Q: A lysine stands out on a largely hydrophobic patch of this target, a probable [Fe-S]-dependent transcriptional repressor from Enterobacterales. The binder is an antibody Fv.

The target: MASLVQLRDAIALSGSADANQLSHQLAMPLPLVEAMLEKLTAMGKIERIEQDNSGCLTGSCKSCPEGKNQCSTVIYQLKNHR

The starting design: VH: QVQLQESGPGLVKPSETLSLTCTVSGFSVIDNLLHWVRQAPGKGLEWLGVILDDVLQLYNTPFTSRLTISVDTSKNQFSLKLSSVTAADTAVYYCAREYDPDLAHWGQGTLVTVSS VL: EIVLTQSPDFQSVTPKEKVTITCRASQSIGSSLHWYQQKPDQSPKLLIKHASTLVSGIPSRFSGSGSGTDFTLTINSLEAEDAATYYCQQNYDLPLTFGQGTKLEIK

The two are predicted to dock like this:
């Protein structure tokens, strides 16, 4: 299976994922994963969603359920084609 | 069936440009991570760089000023150009396809000798 | 750059014996390590991916183990056709790097 298809399928299985999660899950260098995500986004296969939790480092992360490192993360998910 | 095959001149003069082509079949150069790797005679493997279409071109640090990897989609080929070669660039050059995030598919390799 | 150091550099082995080759990474790379076999005048052939996953079509006498910095390739009952040079390779980070190789000869 080609690496782009593996990456899309990993996103589909998880529902959504960030690049670092996918890099570890697929055991691939982060720069390669980011390039493939850019490619899949440009092809219209996935969508890029930027989460901005700019208060995470000051105290608003104390109320975030996901933790502080993820406050300003980019998330990818499949485009809906049901 | 997946196949990769390197081609190009086997002898290159010092200071000139080494130019190789990898012809692939059984898959498209589009949407694939494609690598060049070389091996000096009797030595280990050295990664040169990777290309993904027009999205990504990354080269190993010693080669960033001399190396170009490119894709020709109409011929289903990708290529390597290494400028200003010396005897240290004498090696067997391999093209490879990244599949299931490792280098699963390799060409048979082509020896390039840099000599006067 | 992640340096991979293999041991031994060379080993002469009797058929049917067990062979163990090690690879040590200069930093933790999780399970992002792969093993290749290269016979004379041939291109590398992938044997083991992600430290321990045997590639389809590779004989079950080959196995891999380890994580982090210390990895092992094992050939449980060496066959004459296994005479080759073996390389570990990491894709945890760029540049992709290979170990220096381990040459196996058959006595």
């Amino acid at each position: 299976m080609a690496s782009l298809v593996q990456l899309r399928d990993a996103i589909a299985l998880s529902g959504s994922a960030d690049a670092n999660q996918l890099s570890h899950q697929l055991a691939m260098p982060l720069p390669l994963v980011e390039a493939m995500l850019e490619k899949l986004t440009a092809m219209g296969k996935i969508e890029r969603i930027e989460q901005d939790n700019s208060g995470c480092l000051t105290g608003s992360c104390k109320s975030c359920p996901e933790g502080k490192n993820q406050c300003s993360t980019v998330i990818y998910q499949l485009k809906n084609h049901r | 069936q997946v196949q990769l095959q390197e081609s190009g001149p086997g002898l290159v003069k010092p200071s000139e440009t080494l130019s190789l082509t990898c012809t692939v079949s059984g898959f498209s150069v589009i949407d694939n991570l494609l690598h060049w790797v070389r091996q000096a005679p009797g030595k280990g493997l050295e990664w040169l760089g990777v290309i993904l279409d027009d999205v990504l071109q990354l080269y190993n640090t010693p080669f960033t000023s001399r190396l170009t990897i490119s894709v020709d989609t109409s011929k289903n080929q990708f290529s390597l150009k290494l400028s200003s070669v010396t005897a240290a660039d004498t090696a067997v050059y391999y093209c490879a396809r990244e599949y299931d995030p490792d280098l699963a598919h390799w060409g048979q390799g082509t020896l390039v000798t840099v000599s006067s | 750059e992640i340096v991979l150091t293999q041991s031994p550099d060379f080993q002469s082995v009797t058929p049917k014996e067990k062979v163990t080759i090690t690879c040590r990474a200069s930093q933790s790379i999780g399970s992002s390590l792969h093993w290749y076999q290269q016979k004379p005048d041939q291109s590398p052939k992938l044997l083991i991916k992600h430290a321990s996953t045997l590639v389809s079509g590779i004989p079950s006498r080959f196995s891999g183990s380890g994580s982090g910095t210390d990895f092992t390739l094992t050939i449980n009952s060496l066959e004459a056709e296994d005479a080759a040079t073996y390389y570990c390779q990491q894709n945890y980070d760029l540049p992709l790097t290979f170990g220096q190789g381990t040459k196996l000869e058959i006595k």

How does the antibody meet that lysine and its surroundings?

A: Every structure and binding effect here is computed, not measured. HC and LC mark the antibody's heavy and light chain residues, unprefixed residues are the target's, and numbering runs sequentially along each chain.

The lysine, K39, forms salt bridges with HC D31 and HC D53. HC L33, HC L52 and HC L56 cover the helical face made of L32, A35 and M36. LC L94 rests against P29, P31 and L32, while LC N91 hydrogen-bonds to the backbone of A27 in the adjoining loop.

Q: Call the best design so far the reference, and make each swap on it. In the first round, does LC D93R bind more tightly or more loosely?

A: More loosely, by prediction, so the start remains the reference. LC D93, in CDR-L3, only grazes P29, and the arginine variant has no reliable pose. Reversing the charge may matter, but so slight a contact doesn't explain the loss.

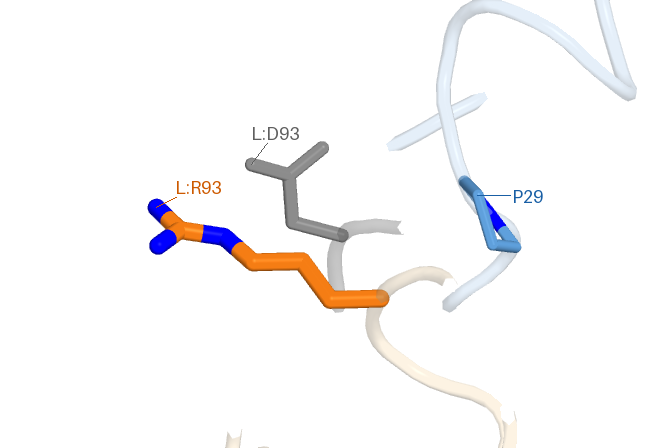
LC D93R beside P29, with the old side chain gray, the new one orange and target residues blue. In every panel, a dashed line is a polar contact in that particular model; the description keeps to bonds found in a majority of the models.

Q: Does HC P101S strengthen the hold on the target?

A: Yes, predicted binding strengthens, and this becomes the reference. The proline in CDR-H3 lies against M28. Serine keeps that contact and hydrogen-bonds to Q6 and the backbone of L26. Its neighbour HC D100 leaves Q6 for the backbone of M1. Serine offers a hydroxyl and a backbone NH, which proline lacks, and these probably suit the polar groups here.

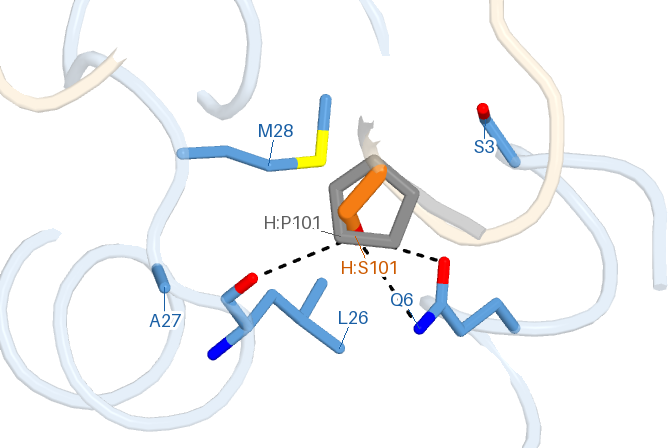
HC P101S with Q6, L26, A27 and M28.

Q: Where does LC S32W land relative to the reference?

A: Far below it in the predictions, so it is dropped. The serine in CDR-L1 just brushes A27, and with tryptophan no dependable binding arrangement emerges. A broad, rigid ring may be hard to fit beside this target loop.

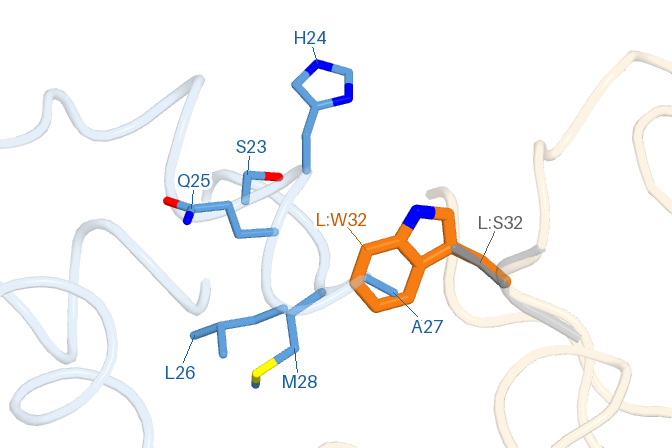
LC S32W laid onto the earlier design's pose, near S23, H24, A27 and M28.

Q: Evaluate LC L96K: better binder, worse binder, or equivalent?

A: Equivalent, as modelled, and the reference stays. The leucine in CDR-L3 hardly reaches P29, and lysine finds no lasting partner. Elsewhere, HC D31 trades its K39 salt bridge for a backbone hydrogen bond with S3, HC L33 meets S3, and HC L52 moves from A35 and M36 to L4. The swapped side chain seems to contribute little directly.

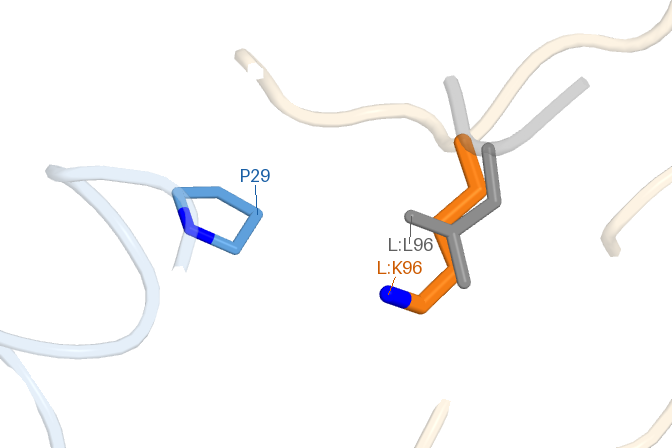
LC L96K beside P29.

Q: Does LC L94E bind more tightly or more loosely than the reference?

A: Far more loosely, the prediction says, and it is set aside. This CDR-L3 leucine nestles against P29, P31 and L32, whereas the glutamate variant can't be placed with confidence. Those nonpolar side chains offer a carboxylate nothing in return for the water it would shed, which is the likely cost.

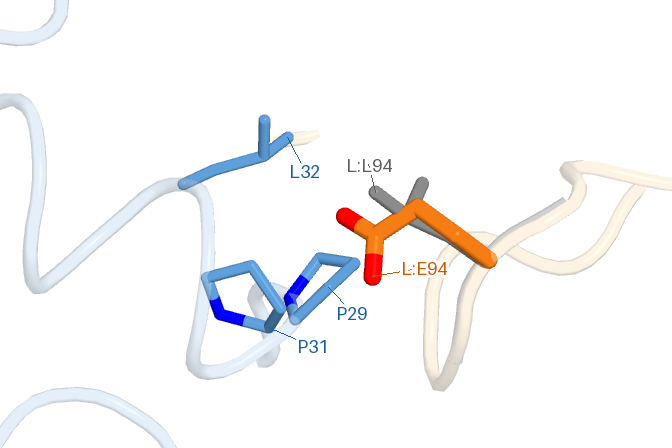
LC L94E laid onto the earlier design's pose, with P29, P31 and L32.

Q: Does HC D31F strengthen binding?

A: No, computed binding gets much weaker, so the aspartate stays. From CDR-H1 it touches L4 and pairs with K39, and the phenylalanine variant has no trustworthy pose. That salt bridge also disappears with LC L96K at no clear cost, so the ring's bulk or its inability to hydrogen-bond may matter more.

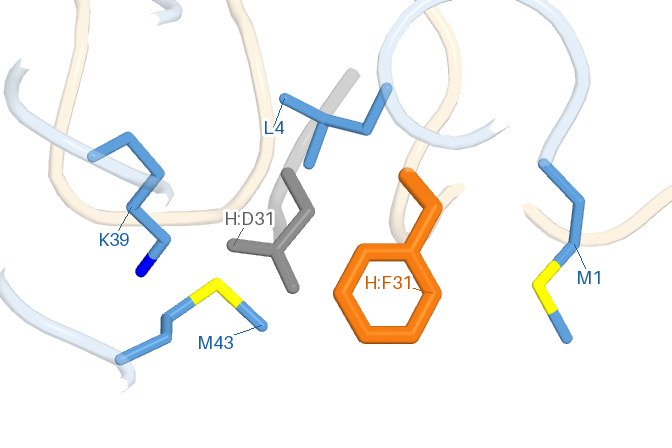
HC D31F with M1, L4, K39 and M43.

Q: Where does HC L33V land?

A: Below the reference in predicted binding, and it isn't kept. The CDR-H1 leucine sits against L32 and M36, while valine touches M1 instead. The pose shifts: CDR-H2 picks up contacts with L4, M36 and K39, but HC D31 loses L4 and K39, and HC L52 loses A35. Leucine's longer reach plausibly helps seat the heavy chain.

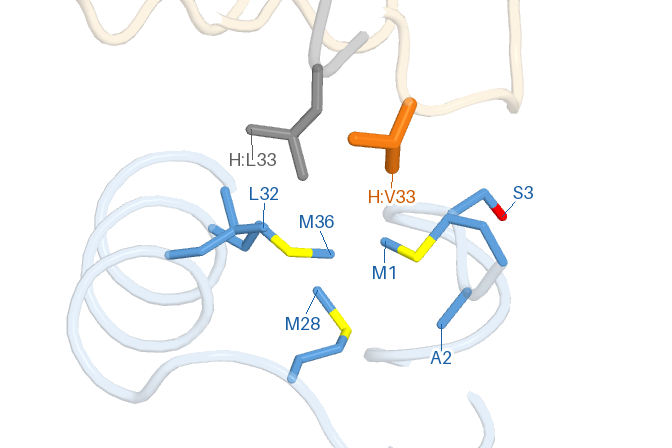
HC L33V with M1, S3, L32 and M36.

Q: Evaluate HC L56F: better, worse, or equivalent?

A: A worse binder, by prediction, so the reference holds. The CDR-H2 leucine contacts L32 and A35, and phenylalanine keeps both while adding P31. However, HC V55 loses A35, and the backbone of HC S101 lets go of Q6 as HC D100 bonds to it. The larger ring may gain surface by unsettling other contacts.

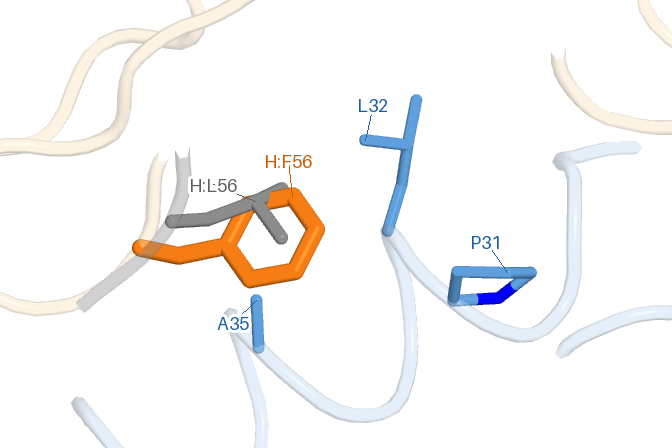
HC L56F with P31, L32 and A35.

Q: In the next round, is LC S32R tighter or looser?

A: Tighter in the model, and it joins HC P101S in the new reference. Where serine merely skims A27, arginine lies against it and hydrogen-bonds to the side chain of S23 and the backbones of S23 and M28. Unlike tryptophan, it is flexible and ends in a cluster of hydrogen-bond donors, which probably suits these oxygens. The heavy chain also moves toward A2, S3 and L4, giving up contacts with A35 and M36 and the bridge from HC D31 to K39.

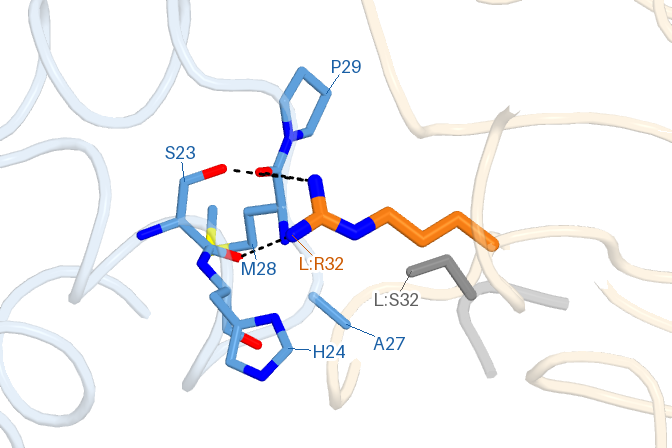
LC S32R with S23, A27 and M28.

Q: Does LC R32I strengthen the hold?

A: No, it is expected to weaken sharply, and arginine is retained. Isoleucine's side chain cannot make the hydrogen bonds to S23 and M28, and the variant settles into no convincing pose. Together with tryptophan, it suggests that hydrophobic bulk fits here less well than even a small serine.

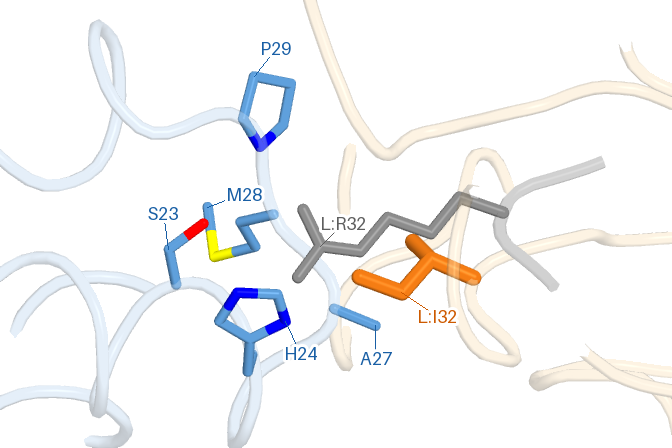
LC R32I with S23, A27 and M28.

Q: Where does HC L58V land relative to the reference?

A: On par, as computed, so it isn't carried forward. The CDR-H2 leucine touches L32, and valine has no consistent contact. The heavy chain regains contacts with A35, M36 and K39 while shedding those with A2, S3 and L4, an exchange that may offset the loss.

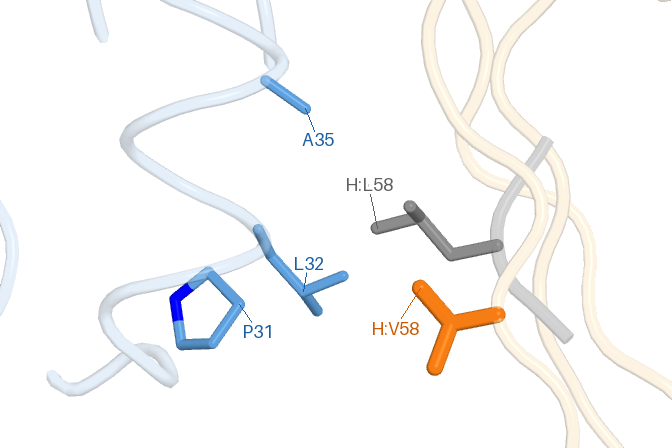
HC L58V with P31, L32 and A35.

Q: Evaluate HC Y99F: better, worse, or equivalent?

A: Equivalent in predicted affinity, and tyrosine stays. Either ring in CDR-H3 only glances off M1, so the hydroxyl appears dispensable in this reference. LC R32 loses its bond to the S23 side chain without an evident penalty.

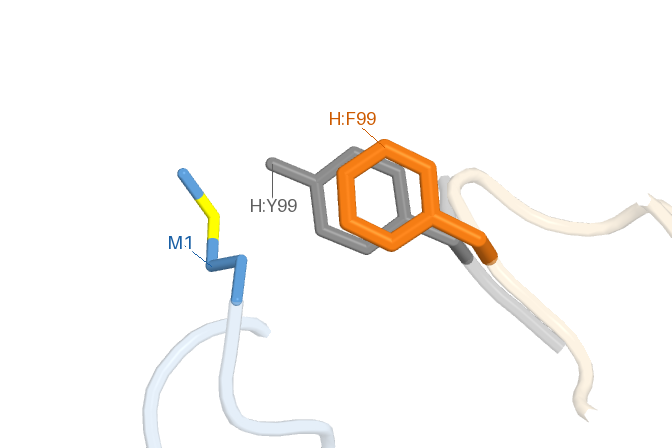
HC Y99F beside M1.

Q: Does LC N91S bind more tightly or more loosely?

A: More loosely, as modelled, and the reference is unchanged. The CDR-L3 asparagine hydrogen-bonds to the backbone of A27, whereas serine makes only faint contact with A27, M28 and P29. Serine is polar too, but it is probably too short to make that bond.

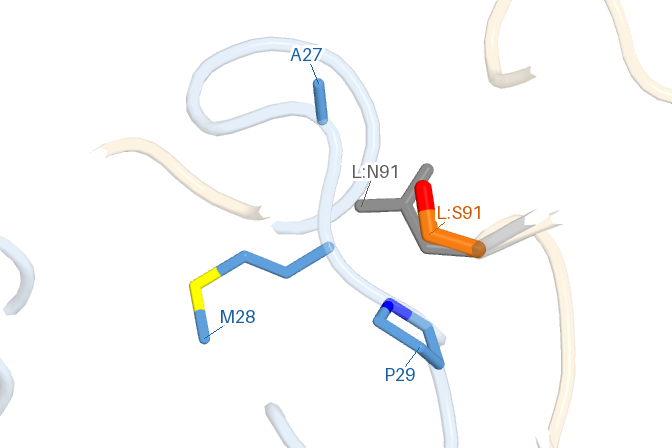
LC N91S with A27, M28 and P29.

Q: Does HC V55D strengthen binding?

A: Yes, in the prediction it does, and the swap enters the reference. Valine in CDR-H2 simply leans on K39, while aspartate forms a salt bridge with it. HC D31 also gains contact with S3, including a hydrogen bond to its backbone. Matching the lysine's positive charge is the likeliest benefit.

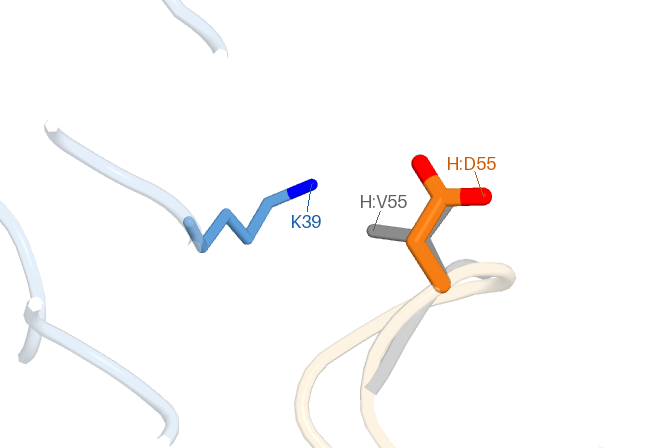
HC V55D beside K39.

Q: Where does HC L58Y land?

A: Far below the reference in computed binding, so leucine stays. Tyrosine keeps the L32 contact and adds a hydrogen bond to the backbone of P31. Other heavy chain residues gain contacts with M1, A2 and M36, but HC D31 loses its hold on A2 and S3. Since valine is tolerated, size may be the trouble, though the contacts don't fully explain so large a drop.

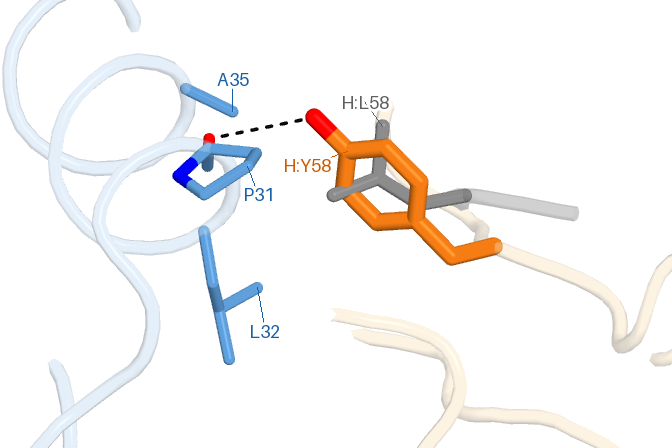
HC L58Y with P31, L32 and A35.

Q: Which design comes out best overall?

A: HC V55D + HC P101S + LC S32R, which is predicted to bind far better than the start and has a confidently modelled interface.

Its sequence: VH: QVQLQESGPGLVKPSETLSLTCTVSGFSVIDNLLHWVRQAPGKGLEWLGVILDDDLQLYNTPFTSRLTISVDTSKNQFSLKLSSVTAADTAVYYCAREYDSDLAHWGQGTLVTVSS VL: EIVLTQSPDFQSVTPKEKVTITCRASQSIGSRLHWYQQKPDQSPKLLIKHASTLVSGIPSRFSGSGSGTDFTLTINSLEAEDAATYYCQQNYDLPLTFGQGTKLEIK

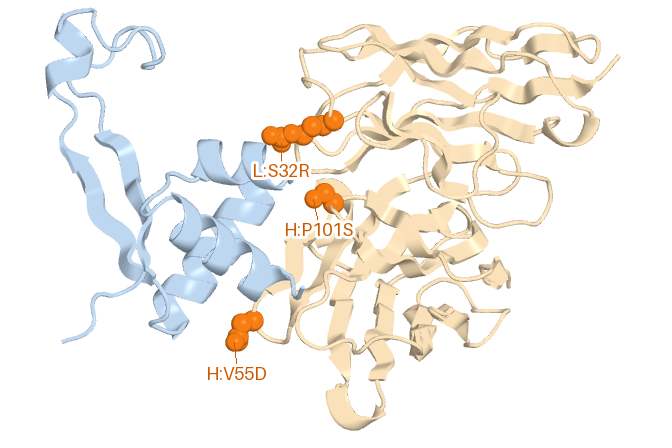
The whole final complex, with the target pale blue, the binder pale orange and the side chains that differ from the start as orange spheres.

Q: What does this target want from a binder?

A: The predictions favor a leucine-rich centre flanked by polar contacts. LC L94 covers P29, P31 and L32, with HC L33 and HC L58 also meeting L32. HC L56 lies on A35, M36 and K39, and HC L52 on L4.

Around that centre, they favor acids at HC D53 and HC D55 facing K39, and HC D31 bonding to the backbone from S3 to V5. The stretch from S23 to M28 suits hydrogen-bond donors of the proper reach: long LC R32, medium LC N91 and small HC S101.

They disfavor aromatic rings in place of HC D31, HC L56 or HC L58, hydrophobic bulk in place of LC R32, an acid for LC L94, arginine for LC D93, and shortening HC L33 or LC N91.